Editing a minibinder against nuclear transport factor 2

The target is nuclear transport factor 2 from a Candida yeast of the family Metschnikowiaceae. The site is a largely helical surface near its N-terminus, bordered by a loop and strand from much later in the chain. Every structure and outcome described here is a computational prediction, not a measurement.

Target sequence: MSVDFNTVATEFCNFYYQQFDNDRSQLGNLYREQSMLTFETSQLQGSKDIVEKLAGLPFAKVAHRISTLDAQPASPQGDILVMVTGELLIDEEQNAQRYSQVFHLIPDGSSYYVFNDIFRLNYS

Starting binder, 89 residues: SFEYKKIAKMSKEEKKELKKEMYEELKELYERLVNDPDANEEYIEQAEELISKLENGEVSDSNLMFFAFQYSLLVRFVKKDEEDKKKNQ

Predicted starting complex, target first:
Amino acid sequence: MSVDFNTVATEFCNFYYQQFDNDRSQLGNLYREQSMLTFETSQLQGSKDIVEKLAGLPFAKVAHRISTLDAQPASPQGDILVMVTGELLIDEEQNAQRYSQVFHLIPDGSSYYVFNDIFRLNYS
Amino acid sequence: SFEYKKIAKMSKEEKKELKKEMYEELKELYERLVNDPDANEEYIEQAEELISKLENGEVSDSNLMFFAFQYSLLVRFVKKDEEDKKKNQ
């Protein structure tokens, strides 16, 4: 019963960012009532508040590009820690903004859900 | 890599065909699992869950991309498990 955490992390991040960039209001299935998001300095808990925050971000168009992705087991229980660095293109801006994001993924049936989510724009 | 954003751009008919294709692949994968005495029981349960969602009309246009993600993970897990069993023989 071994799971390839690199395969999970890669597939999750590909799905997550493509769903985010397409329609981030549909991300609710990935969060639970105990899930926490730190988005810059804002901390939110629960699927509803997290999705409202993401849906309310002032982006008309957004595109994520992954630069690096690292994954490892977060514990012996099958949860996964994922670290992403990349670029975020917002609207018609010519210059991408760099970002870092950490996901803590917990197995749930045929999927995973996000227990912790930390997003930071990188200013330098 | 898999391009989930292509699903968002599919026509209604293309989405229907994608669901049909995933259903047939899941049924075939399920048959392989239930006929393998060494199959991972968790994969059998996951296949049953995904098949049930398709049969019960729980896969809408709005959650099709998420369903495809669940499907992709299961297919990758089973393929990897089958490859590992082959290597260890």
């Amino acid at each position: 019963m071994s799971v390839d955490f690199n395969t999970v992390a890669t597939e999750f991040c590909n799905f997550y960012y493509q769903q985010f960039d397409n329609d981030r209001s549909q991300l609710g299935n990935l969060y639970r009532e105990q899930s926490m998001l730190t988005f810059e300095t804002s901390q939110l808990q629960g699927s509803k508040d997290i999705v409202e925050k993401l849906a309310g971000l002032p982006f008309a168009k957004v595109a994520h590009r992954i630069s690096t992705l690292d994954a490892q087991p977060a514990s012996p229980q099958g949860d996964i820690l994922v670290m992403v660095t990349g670029e975020l293109l917002i609207d018609e801006e010519q210059n991408a903004q760099r970002y870092s994001q950490v996901f803590h993924l917990i197995p749930d049936g045929s999927s995973y859900y996000v227990f912790n989510d930390i997003f930071r724009l990188n200013y330098s | 890599s898999f391009e989930y954003k292509k699903i968002a751009k599919m026509s209604k008919e293309e989405k229907k065909e994608l669901k049909k294709e995933m259903y047939e692949e899941l049924k075939e994968l399920y048959e392989r699992l239930v006929n393998d005495p060494d199959a991972n029981e968790e994969y059998i349960e996951q296949a049953e869950e995904l098949i049930s969602k398709l049969e019960n009309g729980e896969v809408s246009d709005s959650n099709l991309m998420f369903f495809a993600f669940q499907y992709s993970l299961l297919v990758r897990f089973v393929k990897k498990d089958e490859e590992d069993k082959k290597k260890n023989q």

The binder's fourth helix supplies most of the starting interface. Its Phe66, Phe69, Leu73 and Phe77 cover a patch that includes target Val8, Phe12, Phe15, Leu30 and Tyr112, while its Tyr4, Ser72 and Arg76 make polar bonds to target Glu11. Each candidate is compared with the reference, the best design so far, and edited residues always belong to the binder.

The first candidate changes Phe2 to Arg, Ala8 to Lys and Leu73 to Ile, and is predicted to bind far worse. Leu73 lies against target Glu11 and Tyr112 in the reference, while the other two only graze the site. The candidate cannot be placed reliably, so it is unclear whether the added charges or the branched side chain are responsible.

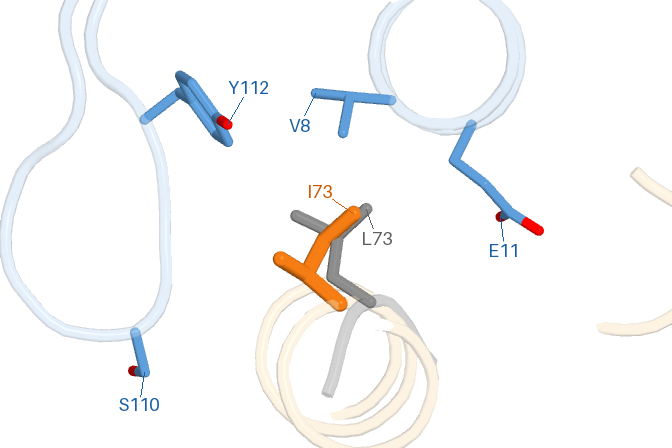
Leu73 to Ile near target Val8, Glu11 and Tyr112, with the old side chain gray, the new one orange and target residues blue. Dashes in these pictures mark polar contacts in a single prediction; the text counts only contacts that most of the models share.

Ser1 to Val with Phe77 to Tyr is also strongly deleterious in the prediction, and leaves the binding mode uncertain. Ser1 only brushes target Asn14, but Phe77 rests on target Val3 and Val8. A hydroxyl may be awkward beside those nonpolar side chains, though the valine could contribute too.

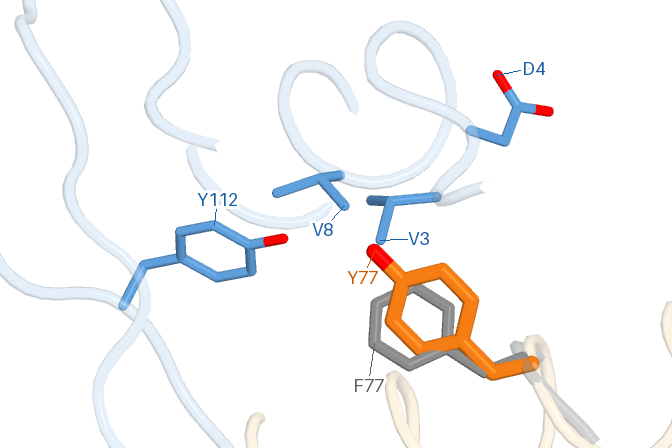
Phe77 to Tyr beside target Val3, Val8 and Tyr112.

The combination of Ser1 to Ile, Lys5 to Ser and Glu49 to Leu is predicted to be roughly neutral. Ser5 keeps the backbone hydrogen bond to target Gln18 and adds another bond to it, while Leu49 gives up the hydrogen bond to target Ser110. Gains and losses at the edges may cancel, and the reference stays.

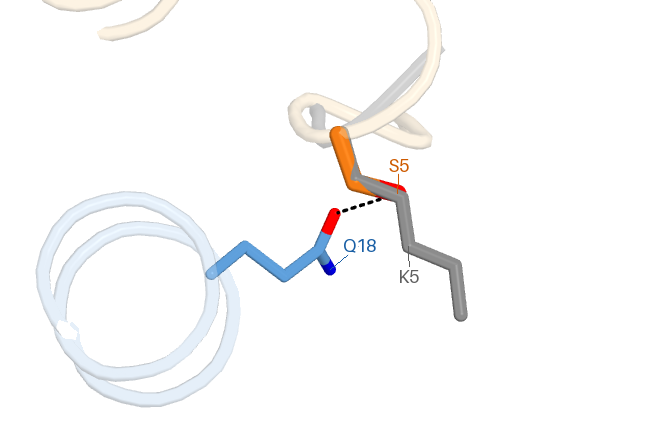
Lys5 to Ser next to target Gln18.

Changing Glu49 to Leu, Phe69 to His and Arg76 to Val is expected to hurt greatly. His69 hydrogen-bonds to target Glu11 but loses the contact Phe69 has with target Phe12. Val76 cannot make the arginine's salt bridge to Glu11 and hardly reaches target Thr7. Since Leu49 was just tolerated, suspicion falls on the two helix 4 edits.

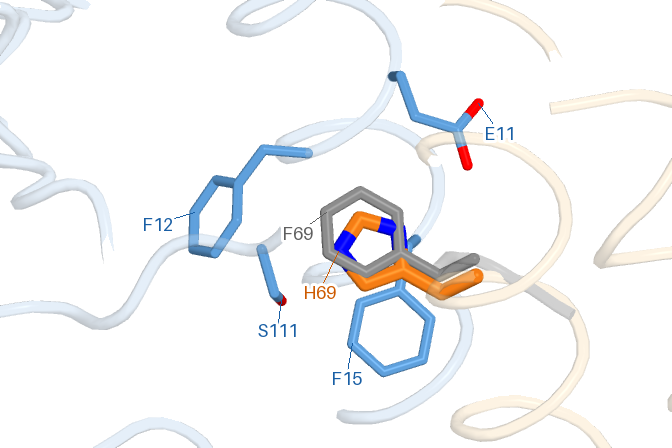
Phe69 to His among target Glu11, Phe12 and Phe15.

A candidate with Glu3 to Gln, Lys5 to Ile and Phe69 to His underperforms badly in silico. Gln3 remains peripheral and Ile5 gains contact with target Asn22, but His69 again fails to reach target Phe12. The repeated loss suggests that a smaller, more polar ring suits this aromatic patch poorly.

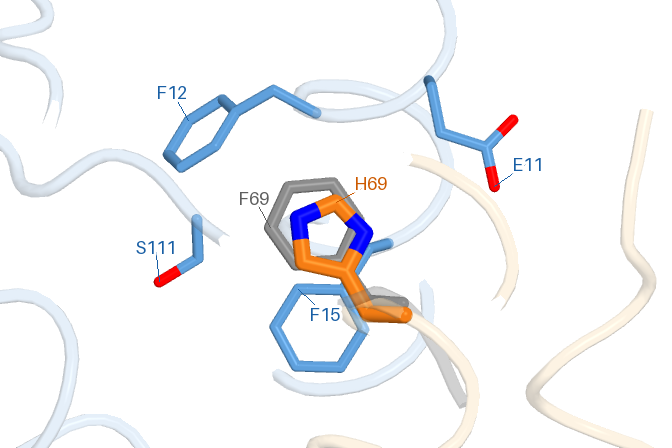
Phe69 to His with target Glu11, Phe12, Phe15 and Ser111.

Next come Asn40 to Gln, Glu49 to Gln and Phe66 to Ala, which together are far inferior by the score. Position 40 is off the interface, and Gln49 loses the bond to target Ser110. Phe66 spans target Phe15, Asn29 and Leu30, whereas alanine reaches only Phe15. The lost hydrophobic cover is the likeliest cost.

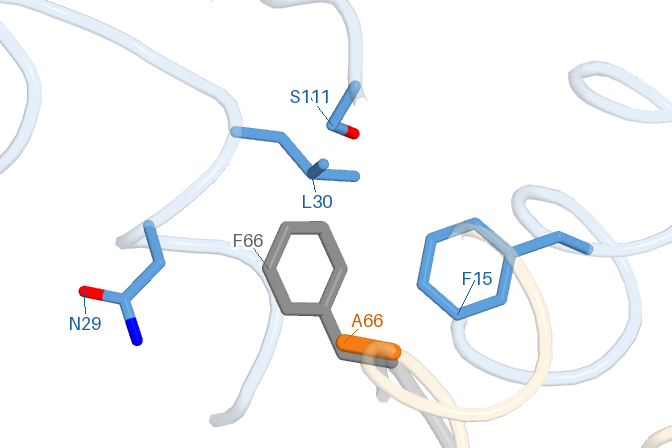
Phe66 to Ala facing target Phe15, Asn29 and Leu30.

With Lys5 to Arg, Glu49 to Lys and Phe66 to Arg, predicted binding is much worse, and no dependable arrangement emerges. Arginine has the length that alanine lacks at position 66, but it would bring a charge to target Phe15 and Leu30, which may be just as unsuitable.

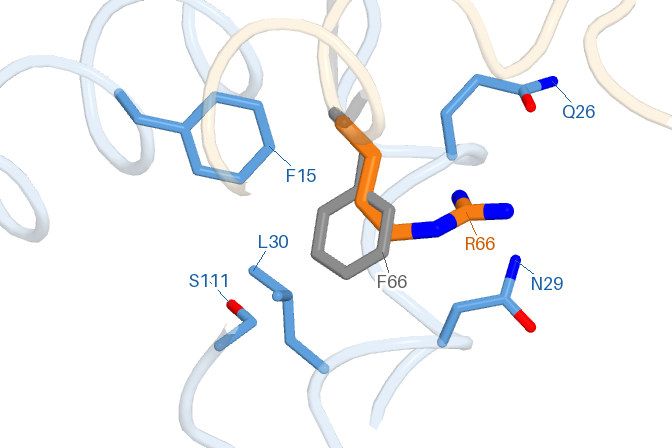
Phe66 to Arg near target Phe15, Gln26 and Leu30.

Glu3 to Thr paired with Leu73 to Tyr is predicted to be highly deleterious. The complex is too uncertain to read new contacts from. Glu3 only skims target Gln18, so a plausible cause is the large tyrosine ring crowding the space by target Glu11 and Tyr112.

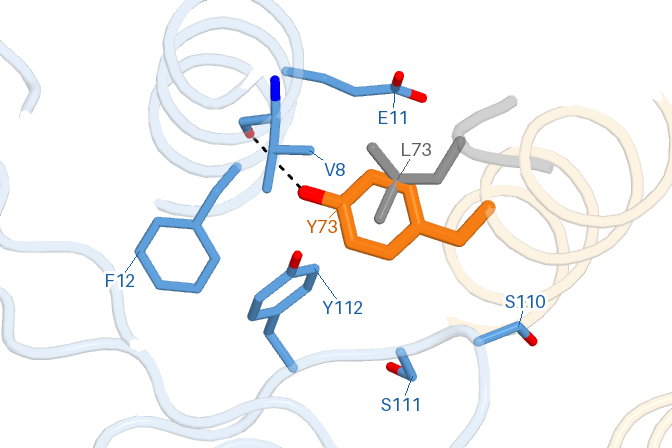
Leu73 to Tyr among target Val8, Glu11, Phe12 and Tyr112.

The candidate carrying Leu18 to Ala, Phe77 to Leu and Lys80 to Gln outperforms the reference in silico and replaces it. Leu77 keeps target Val8 and trades Val3 for Thr7. Gln80 settles against target Asp4, where the lysine had no lasting contact, and Ala18 is away from the interface. This end of the helix may fit more closely, though no single edit can be credited.

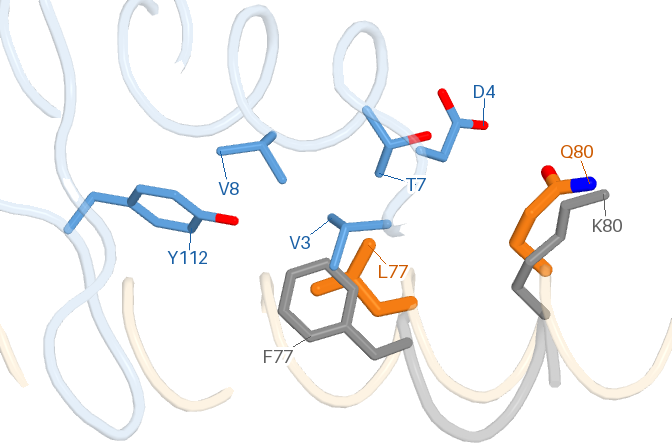
Phe77 to Leu and Lys80 to Gln beside target Val3, Asp4, Thr7 and Val8.

On this new reference, Ser1 to Gly, Gln46 to Tyr and Leu73 to Lys are expected to hurt severely, and the binder finds no convincing placement. The edits remove side chains that hydrogen-bond to target Asn14 and Gly109. Lysine could in principle pair with target Glu11, but it replaces a leucine that also touches Val8 and Tyr112, where a charge is probably costly.

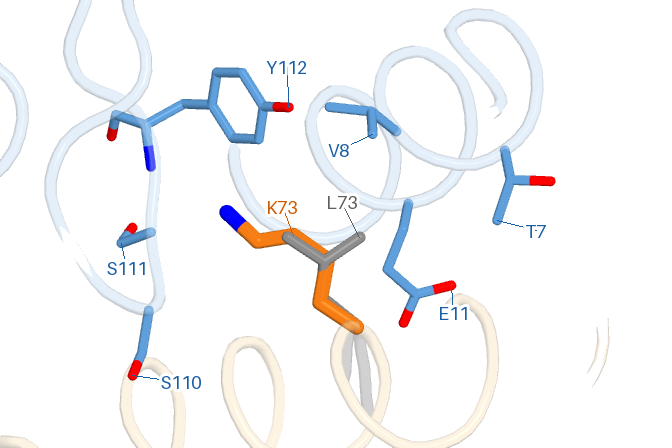
Leu73 to Lys near target Val8, Glu11 and Tyr112, with the variant laid onto the earlier design's pose.

Phe66 to Ala, Phe69 to Asn and Gln70 to Glu make a candidate that is predicted to bind far worse. The modelled binder moves elsewhere: Asn69 hydrogen-bonds to target Glu40, and Glu70 forms a salt bridge with target Lys53. Removing both rings from target Phe15 apparently leaves too little to hold the original site, and the new polar bonds do not compensate.

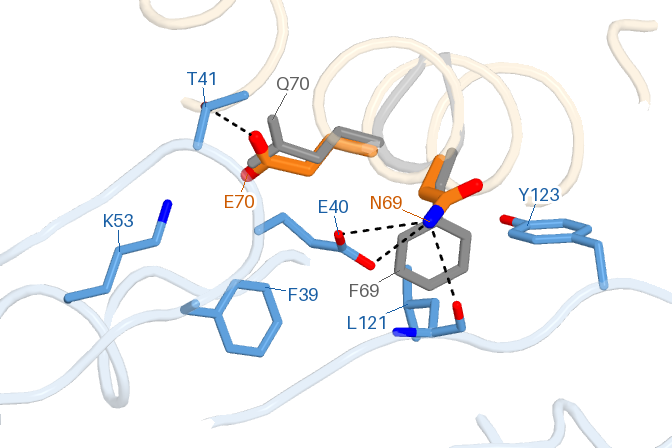
Phe69 to Asn and Gln70 to Glu near target Glu40, Lys53 and Tyr123, with the old binder laid onto the new pose.

The set Ala8 to Arg, Arg76 to Lys and Leu77 to Phe is inferior by the score. Lys76 keeps the salt bridge to target Glu11 but loses Thr7, as does the restored Phe77. Arg8 gains a hydrogen bond to target Gln18, while the backbone bonds from binder Tyr4 and Lys5 to that residue disappear. Uncovering Thr7 may be part of the cost.

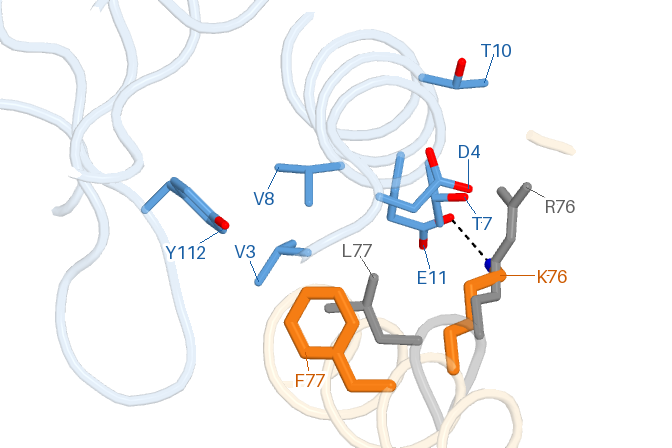
Leu77 to Phe and Arg76 to Lys around target Val3, Thr7, Val8 and Glu11.

Combining Glu49 to Lys, Gln70 to Asn and Leu73 to Arg underperforms by a wide margin in silico, with no trustworthy complex. The original residues contact target Ser110, Ser111 and the patch around Val8, respectively. As with lysine, a positive charge at position 73 seems a poor exchange for nonpolar packing, even with target Glu11 nearby.

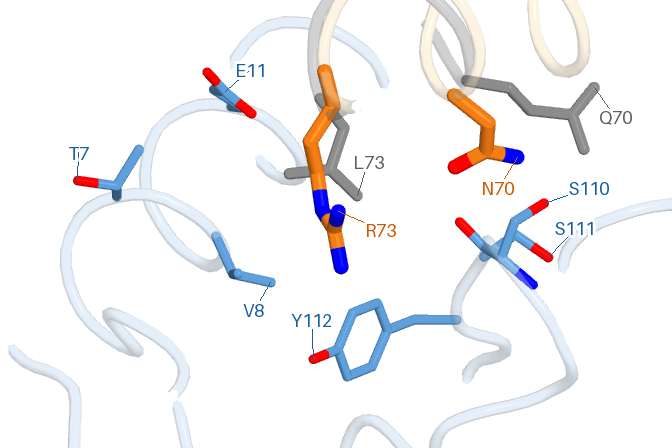
Leu73 to Arg and Gln70 to Asn near target Val8, Glu11, Ser111 and Tyr112.

Glu3 to Asp, Leu50 to Ala and Leu77 to Val are predicted to be very harmful together, and the binder's position becomes uncertain. Each shortens a side chain. Leu50 leans on target Ser110 and Leu77 on target Thr7 and Val8, so the replacements may fall short; valine is also less favorable in a helix.

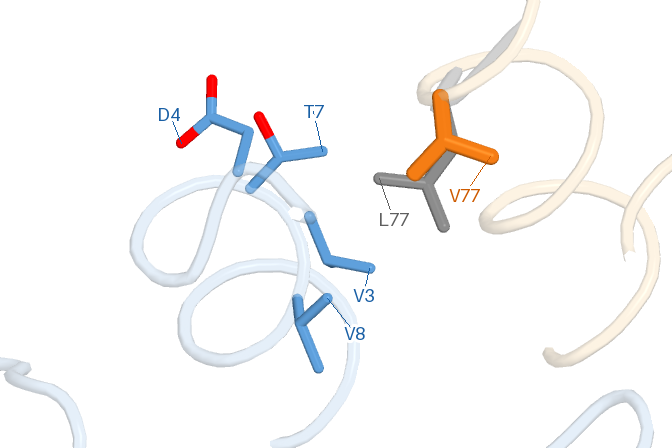
Leu77 to Val near target Thr7 and Val8, with the variant laid onto the earlier design's pose.

Lys53 to Leu with Arg76 to Ile is predicted to be beneficial, and both edits are carried forward. Ile76 gives up the salt bridge and instead packs against target Thr7 and Glu11, a reach the earlier Val76 lacked. Leu53 has no stable target contact, but helix 3 changes partners: binder Glu42 and Tyr43 now meet target Gly109 and Ser110, while Gln46 and Glu49 lose their hydrogen bonds. Either edit could account for the gain, but the salt bridge is evidently dispensable in the model.

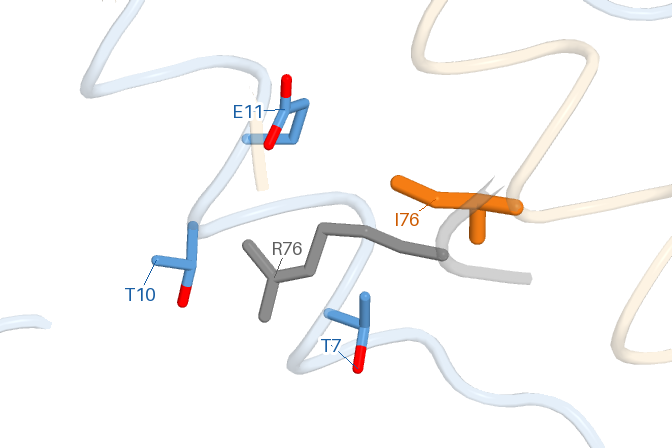
Arg76 to Ile beside target Thr7, Thr10 and Glu11.

A candidate with Gln70 to Leu and Lys86 to Ala is predicted to bind worse. Gln70 hydrogen-bonds to target Ser111 in the current reference, and leucine hardly touches that serine. Position 86 is off the interface, so the likelier explanation is that a nonpolar side chain is a poor match for this polar spot.

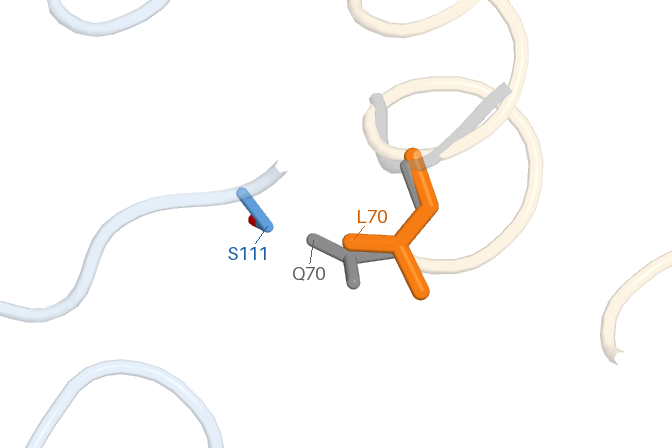
Gln70 to Leu next to target Ser111.

Phe69 to Trp together with Leu73 to Phe is far inferior by the score. Trp69 keeps target Phe12 and Phe15 and swaps Glu11 for Leu30. Phe73 spreads over target Val8, Ser110, Ser111 and Tyr112, where this reference's leucine meets only Ser111. Yet binder Ser72 and Gln80 lose their packing on target Glu11 and Asp4, suggesting that the larger rings prop the helix away.

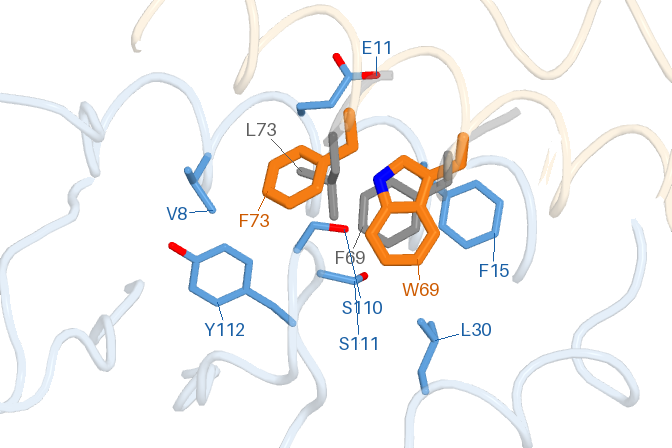
Phe69 to Trp and Leu73 to Phe among target Val8, Phe15, Leu30 and Tyr112.

The edits Lys6 to Arg, Gln46 to Gly and Leu73 to Ile are expected to help, and this candidate becomes the reference. Ile73 trades target Ser111 for Val8, Glu11 and Tyr112, and binder Ser1 gains a hydrogen bond to Glu11, although Gln70 loses its bond to Ser111. Arg6 stays off the target, and Gly46 has little contact. Ile73 also appeared in the first candidate, so that poor result may reflect its companion edits or the different surrounding sequence.

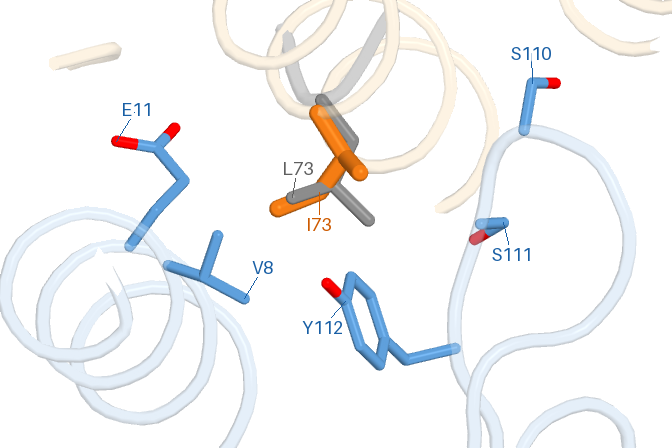
Leu73 to Ile with target Val8, Glu11, Ser111 and Tyr112.

Ser62 to Lys, Ser72 to Arg and Asp84 to Asn are predicted to make little difference, so the reference is kept. Lys62 remains marginal, and Asn84 retains the backbone bond to target Ser2 while adding contact with Met1. Arg72 replaces a hydrogen bond to target Glu11 with a salt bridge, but binder Ser1 and Phe2 lose their bonds to the same glutamate, perhaps offsetting any gain.

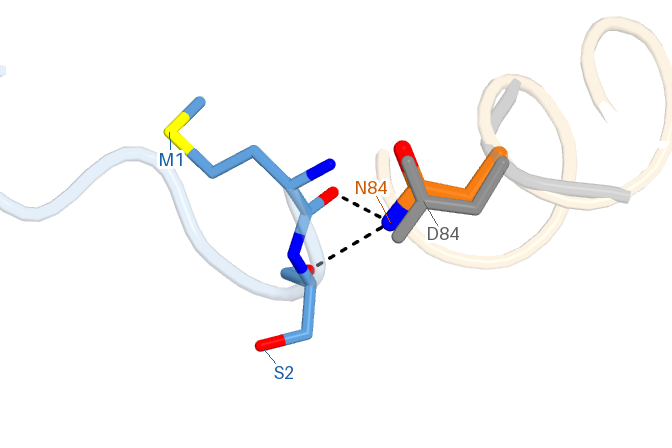
Asp84 to Asn beside target Met1 and Ser2.

The best design overall carries Lys6 to Arg, Leu18 to Ala, Gln46 to Gly, Lys53 to Leu, Leu73 to Ile, Arg76 to Ile, Phe77 to Leu and Lys80 to Gln. It is predicted to bind far better than the starting binder, with a confidently modelled interface.

Final sequence: SFEYKRIAKMSKEEKKEAKKEMYEELKELYERLVNDPDANEEYIEGAEELISLLENGEVSDSNLMFFAFQYSILVILVKQDEEDKKKNQ

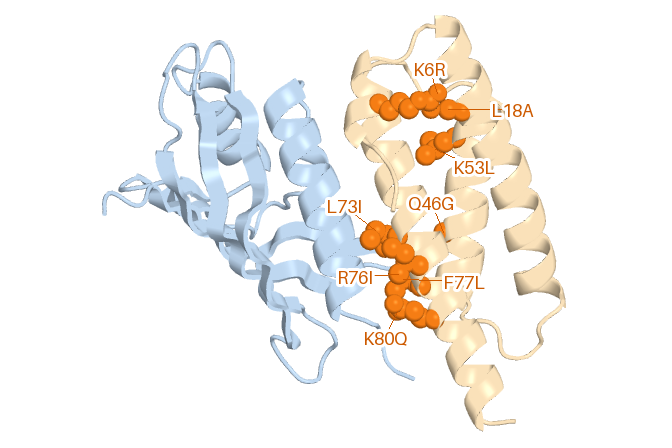
The whole final complex, with the target pale blue, the binder pale orange and side chains that differ from the start as orange spheres.

The predictions favor a binder whose fourth helix lays closely fitting hydrophobic side chains along the target. Phenylalanines at binder positions 66 and 69 cover target Phe12, Phe15 and Leu30. Medium aliphatic residues follow, with Ile73, Ile76 and Leu77 together covering target Val3, Thr7, Val8 and Tyr112. Polar partners belong around this core: binder Ser1, Tyr4 and Ser72 for target Glu11, Gln80 for Asp4, and Asp84 or Asn84 for the backbone of Ser2. Glutamine also appears preferable to leucine at position 70.

The predictions disfavor a small or charged residue at 66, a polar or larger one at 69, a charged or aromatic one at 73, and tyrosine or valine at 77. These edits always came with others, so the preferences are inferences. Across the candidates, a well-fitted nonpolar core appears to matter more than a salt bridge to target Glu11.